An arginine on a strand of the target, a monooxygenase from Rhodococcus, stood out at this binding site, which also took in a phenylalanine and a helical stretch of mostly small residues. The binder was a nanobody. Every complex described here was modeled, and every binding outcome is a prediction from those models rather than a measurement.

Target sequence: MTTLFVLDVPENTAIAAVAGQDSAVEIDRIGPYFRIRSAGEIVIDRRATGCRHAVWYSGVAGLHRSRILQWDKDAMRVDAL

Starting nanobody: QVQLQESGGGLVMTGGSLRLSCAVSGRIHTILAVAWFRQAPGKEREFVSGMWLPLSSTYSADSVKDRFTISRDKTKNTVYLQMNSLKPEDTAVYYCAAGTSSDEDAVVKEEEYDYWGQGTQVTVSS

Structure prediction before any mutation:
């Protein structure tokens, strides 16, 4: 599964919430992280998160067997290796 | 700029069931929690059941947790309250509320909700 880790701090909650609006995405907590998982691609619209640019570009804490295909002013797209 | 529209209230016999709906529209990406509150005549408004949207975590007041279930349909941006085994003491106006707090503990706290529906009456008769 595509797996993205985002640090579970208030600044990042919107990233998890927007990711979780996709019915194919499941989110839980592991240690200090939101663990965001999908059988398909994870797509997170930047404007929907309302994140400041500094928060947006520091939002990825890690990946598991996954790669970032896009991470710019429009979206973050993450897919399986 | 979030709008909440409740539906599904009505009159039901003791032991019956109702399903309340709360359609959430507008700038919904800012919403992190949706909950149901109720107010019976002469009583303070009280928490019934709520959902922390990032994790789909659910919370219910002890008085209803075995009978009421909160759920959502992400494709319709709608939150539901399934109310089973209704009792006369469940008679109240039920309000849907939505909040923006990033604190999951805020789900049960009335003061953390910024947007409120107009309410829908639920009446449980003997």
């Amino acid at each position: 599964m595509t797996t993205l880790f985002v640090l579970d701090v208030p600044e990042n909650t919107a990233i998890a919430a927007v990711a979780g609006q996709d019915s194919a995405v499941e989110i839980d907590r592991i240690g200090p992280y939101f663990r965001i998982r999908s059988a398909g691609e994870i797509v997170i619209d930047r404007r929907a998160t309302g994140c400041r640019h500094a928060v947006w570009y520091s939002g990825v804490a890690g990946l598991h067997r996954s790669r970032i295909l896009q991470w710019d002013k429009d979206a973050m797209r993450v897919d399986a290796l | 700029q979030v709008q909440l529209q409740e539906s599904g209230g009505g009159l039901v016999m003791t032991g019956g069931s109702l399903r309340l709906s709360c359609a959430v529209s507008g700038r919904i990406h800012t919403i992190l929690a949706v909950a149901w509150f109720r107010q019976a005549p002469g009583k303070e408004r009280e928490f019934v059941s709520g959902m922390w949207l990032p994790l789909s975590s659910t919370y219910s007041a002890d008085s209803v947790k075995d009978r009421f279930t909160i759920s959502r349909d992400k494709t319709k941006n709608t939150v539901y309250l399934q109310m089973n085994s209704l009792k006369p003491e469940d008679t109240a106006v039920y309000y849907c509320a939505a909040g923006t707090s990033s604190d999951e503990d805020a789900v049960v706290k009335e003061e953390e909700y910024d947007y409120w529906g107009q309410g829908t009456q639920v009446t449980v008769s003997s």

Numbering runs sequentially along each chain, without an antibody scheme. At the start, that arginine, target R29, formed a salt bridge with binder E104 in CDR3. Binder L55 lay against target I27, D28, R29 and F34, while binder L32, W52, P54 and S102 gathered around target T13.

## Variant 1: L32M and D103Y

Consider L32M in CDR1 with D103Y in CDR3, which together improved predicted binding. L32 had rested on target T13, whereas methionine reached target A14 and A17. D103 had no steady partner, but tyrosine lay against target P10, a common pairing of aromatic and proline rings. Either mutation could have supplied the gain, and both entered the new parent.

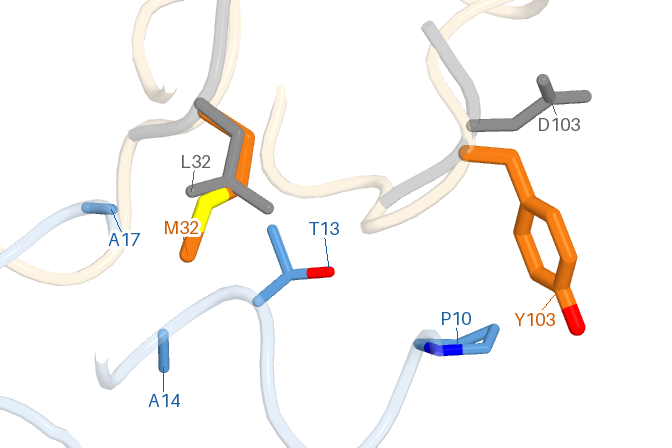
L32M and D103Y, with old side chains in gray, new ones in orange, and target P10, T13, A14 and A17 in blue. The close-ups each come from a single predicted structure, whose polar contacts are dashed; the text follows the consensus of the predictions, so the two can differ.

## Variant 2: P54Y

With P54Y introduced in CDR2, predicted affinity fell sharply. The proline had fitted against target T13 and A17, and the variant could not be placed reliably on the target. Tyrosine may have been too bulky, or the loop may have needed proline's rigidity. The parent was kept.

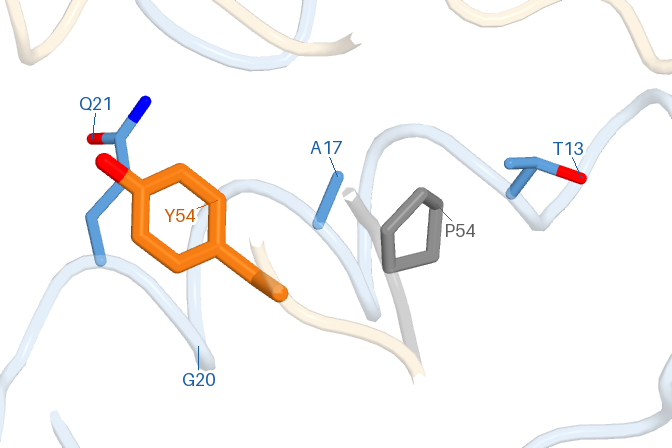
P54Y beside target T13, A17, G20 and Q21.

## Variant 3: P54S

When the binder carried P54S instead, its modeled affinity dropped steeply. No dependable binding arrangement replaced the proline's fit against target T13 and A17. Since serine is small, crowding could not explain both losses, which suggested that proline's nonpolar ring or backbone restraint mattered. P54 stayed.

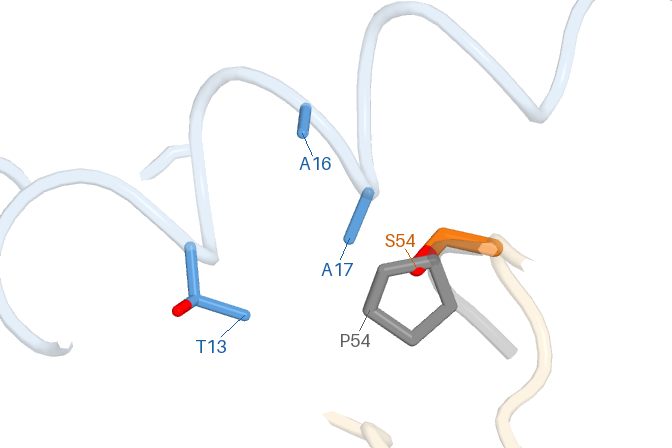
P54S laid onto the parent's pose, with target T13, A16 and A17.

## Variant 4: M32W

The CDR1 mutation M32W greatly worsened predicted binding. Methionine had lain over target A14 and A17, but tryptophan left the complex uncertain. Its broad, rigid rings probably needed more room than this helical surface allowed, and the mutation was dropped.

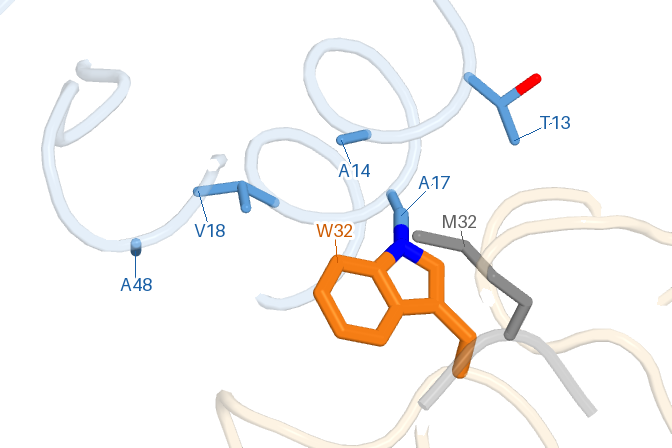
M32W with target T13, A14, A17, V18 and A48.

## Variant 5: L55M and Y103F

With L55M in CDR2 and Y103F in CDR3, computed affinity fell. Methionine kept leucine's contacts with target I27, D28, R29 and F34, and phenylalanine still met target P10. Elsewhere, the binder's framework residue K74 lost a hydrogen bond to the backbone of target V25. The local contacts did not explain the decline or single out either mutation. Neither was kept.

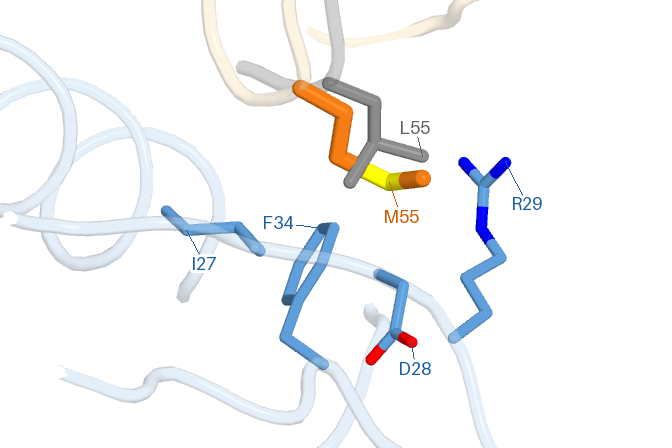
L55M against target I27, D28, R29 and F34.

## Variant 6: H29I and W52Q

A binder carrying H29I in CDR1 and W52Q in CDR2 was expected to bind far more weakly. H29 had hydrogen-bonded to target Q21 and touched target A48, while W52 had covered target T13 and F34. The variant had no convincing placement. Isoleucine's side chain cannot hydrogen-bond and glutamine lacks an aromatic face, so either could have contributed. The parent stood.

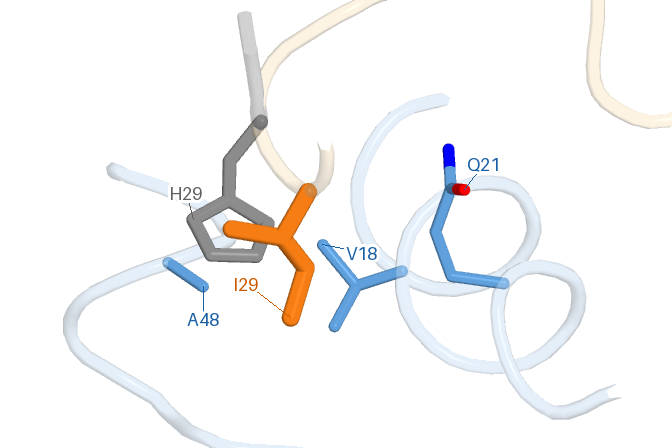
H29I near target V18, Q21 and A48.

## Variant 7: I28F and L55F

Consider I28F in CDR1 with L55F in CDR2, which made modeled binding much worse. Binder I28 had only grazed target Q21, while L55 had nestled among target I27, D28, R29 and F34. With both phenylalanines, the binder's position became unclear. Added bulk was a plausible cause, though the two sites could not be separated, and both mutations were discarded.

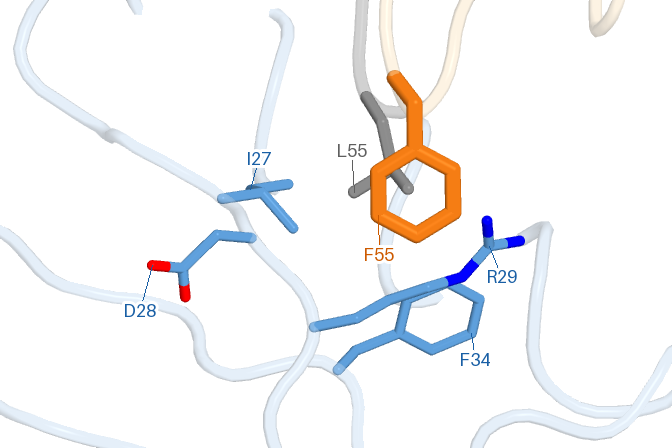
L55F with target I27, D28, R29 and F34.

## Variant 8: W52Q

With W52Q introduced alone, predicted affinity fell heavily. Tryptophan had spanned target T13 and F34, and glutamine yielded no trustworthy complex. This mutation was thus damaging even without H29I, probably because a large aromatic surface was needed to bridge helix and strand. W52 remained.

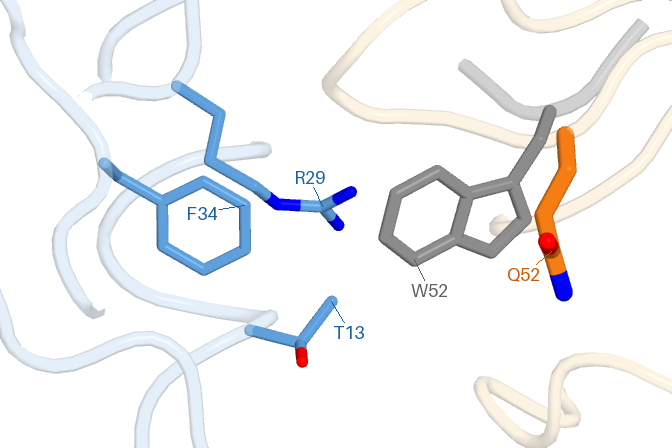
W52Q beside target T13, R29 and F34.

## Variant 9: M32E

When CDR1 carried M32E, computed affinity was far lower. Methionine's contacts with target A14 and A17 gave way to an unresolved interface. Alanine side chains cannot compensate a carboxylate for the water it sheds, so burying a charge here was probably costly. The parent was unchanged.

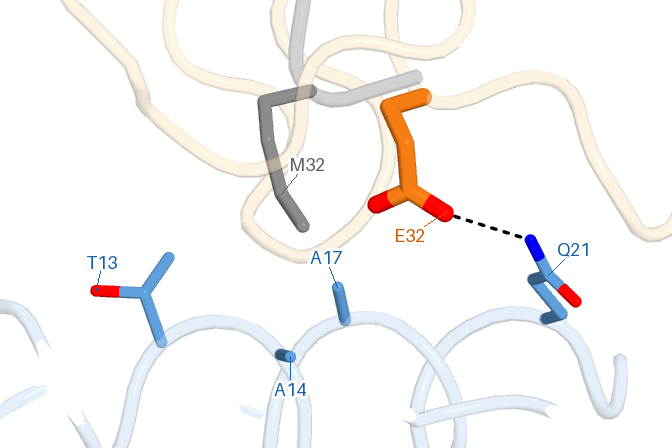
M32E with target T13, A14, A17 and Q21.

## Variant 10: W52Q and L55Q

The CDR2 pair W52Q and L55Q severely weakened predicted binding. The original side chains had together covered target T13, I27, D28, R29 and F34, and the polar replacements produced no reliable fit. Because W52Q alone had already caused a large loss, this revealed little about L55Q. Neither was carried forward.

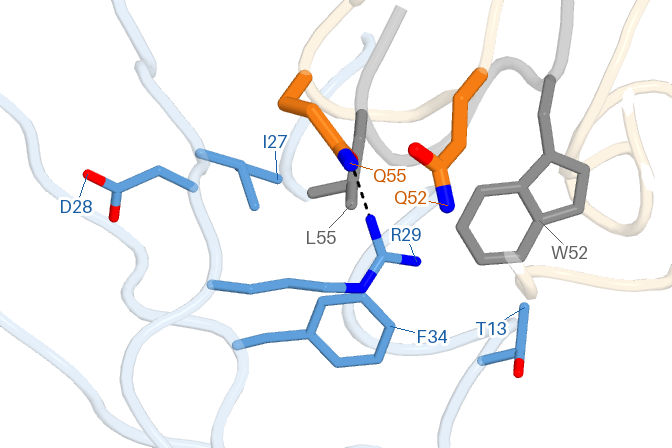
L55Q and W52Q with target T13, I27, D28, R29 and F34.

## Variant 11: S102D

With S102D in CDR3, modeled affinity plunged. Serine had tucked against target P10 and T13, whereas the aspartate variant could not be positioned with confidence. This close approach probably suited a small, neutral side chain better than a larger, charged one. S102 was retained.

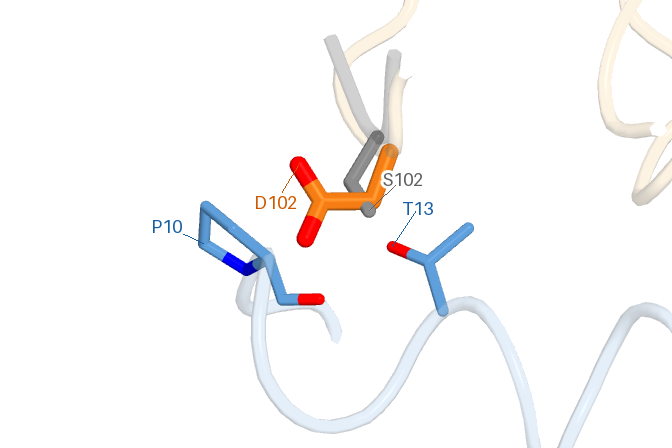
S102D next to target P10 and T13.

## Variant 12: S101N

A binder carrying S101N, also in CDR3, was predicted to lose affinity. Neither serine nor asparagine touched the target steadily, but binder K74 lost its hydrogen bond to the backbone of target V25. An indirect effect on loop shape was possible, though the contacts did not establish one. The parent was kept.

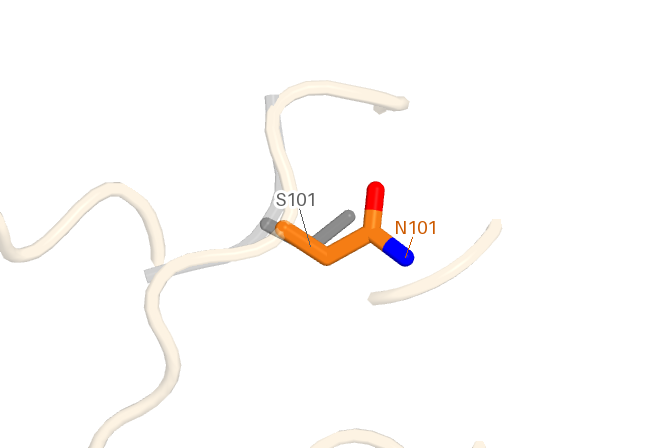
S101N, with no target residue close enough to be drawn.

## Variant 13: L55V

Consider L55V in CDR2, which strengthened predicted binding. Valine met the same target residues as leucine: I27, D28, R29 and F34. Binder W52 gained contact with target R29, while binder P54 lost contact with target A17. The shorter, branched side chain may have let the loop settle closer to the strands. This variant became the parent.

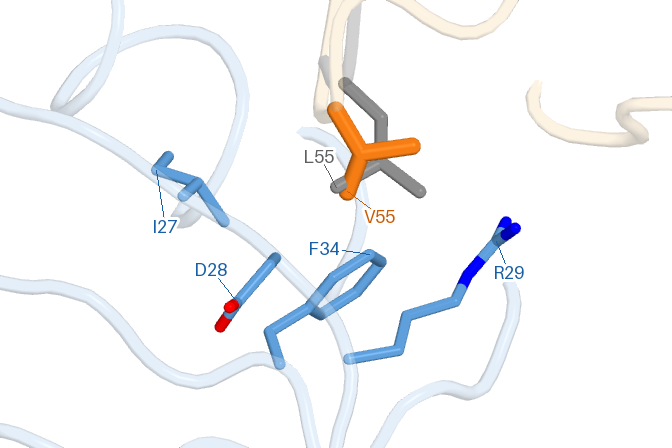
L55V against target I27, D28, R29 and F34.

## Variant 14: E104Q

With E104Q introduced in CDR3, computed affinity declined. The salt bridge to target R29 became a hydrogen bond, and renewed contact between binder P54 and target A17 did not make up the difference. Glutamine is close to glutamate in size, so the missing charge was the likely cause. E104 stayed.

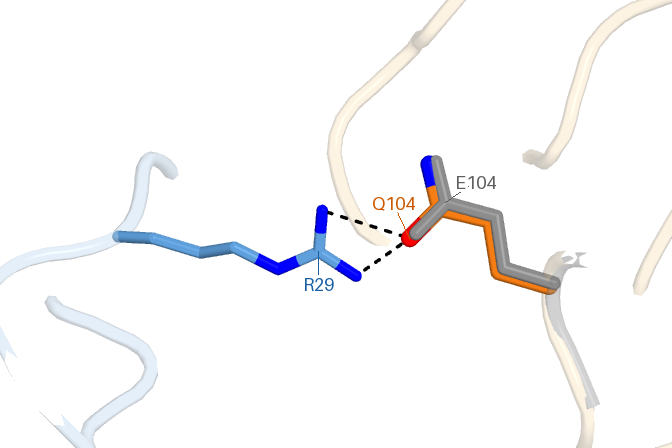
E104Q with target R29.

## Variant 15: M32I

When CDR1 carried M32I, predicted affinity rose. Isoleucine rested on target T13 in place of methionine's contacts with target A14 and A17. Binder P54 exchanged target T13 for A17 and F34, and the backbone of binder I28 gained a hydrogen bond to target Q21. A compact hydrophobic residue apparently helped both loops seat themselves. This variant became the parent.

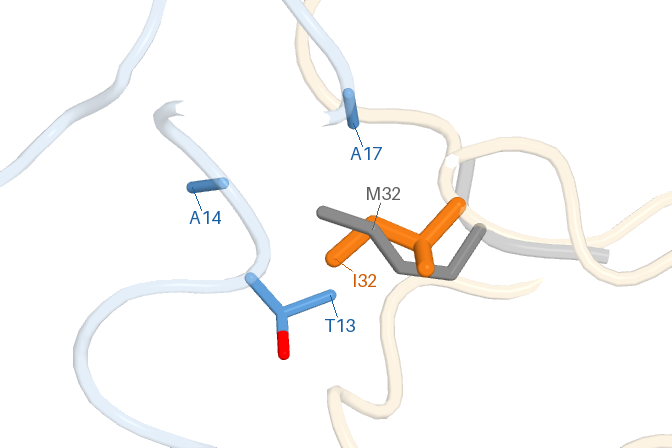
M32I beside target T13, A14 and A17.

## Variant 16: I31V

The CDR1 mutation I31V left modeled binding about the same. Isoleucine had only brushed target A17, and valine made similarly slight contact with target Q21, suggesting a peripheral position. Binder S102 lost a hydrogen bond to the backbone of target P10 without a clear overall cost. The parent was retained.

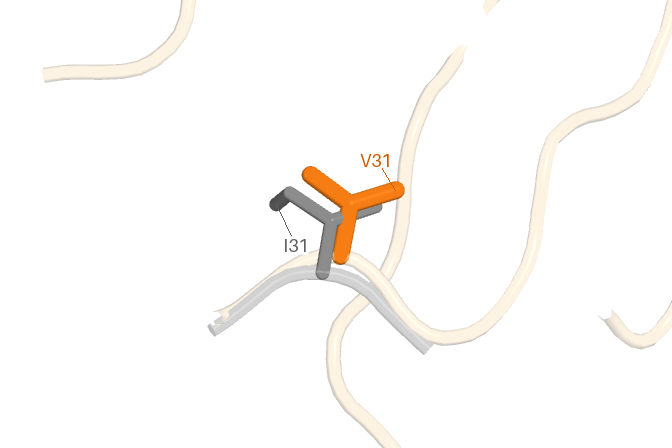
I31V, with no target residue near enough to be drawn.

## What the predictions favored

The best design was variant 15, which carried L32I, L55V and D103Y relative to the start and was predicted to bind far better, with a confidently modeled interface.

Final nanobody: QVQLQESGGGLVMTGGSLRLSCAVSGRIHTIIAVAWFRQAPGKEREFVSGMWLPVSSTYSADSVKDRFTISRDKTKNTVYLQMNSLKPEDTAVYYCAAGTSSYEDAVVKEEEYDYWGQGTQVTVSS

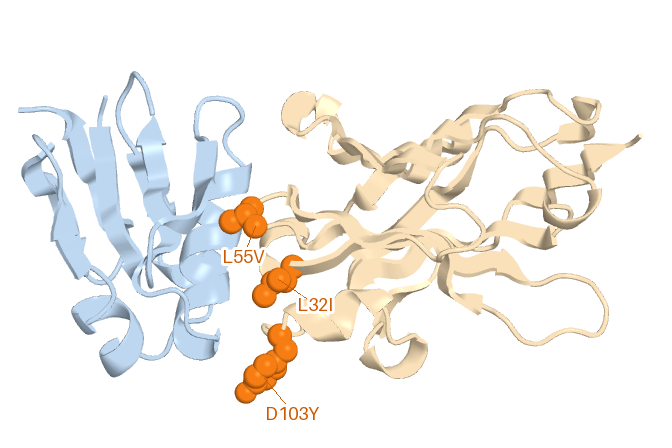
The whole final complex, with the target in pale blue, the binder in pale orange, and side chains that differ from the start as orange spheres.

Against the target's helical surface, the predictions favored a medium-sized hydrophobic residue at binder position 32, with isoleucine the best tried, and a small serine at 102. Binder Y103 covered target P10, although its benefit was never isolated. In CDR2, they favored aromatic W52 and rigid P54 between the helix and target F34, with compact V55 on the strands. Target R29 was better matched by negatively charged binder E104 than by a neutral amide. Hydrogen bonds from the binder's I28 backbone to target Q21, and from binder K74 to the target backbone at G20, D22 and V25, rounded out the interface, along with binder H29 against target A48.

The changes to avoid in the binder, by these predictions, were great bulk or negative charge at 32, glutamine at 52, loss of proline at 54, asparagine at 101, aspartate at 102 and removal of the charge at 104.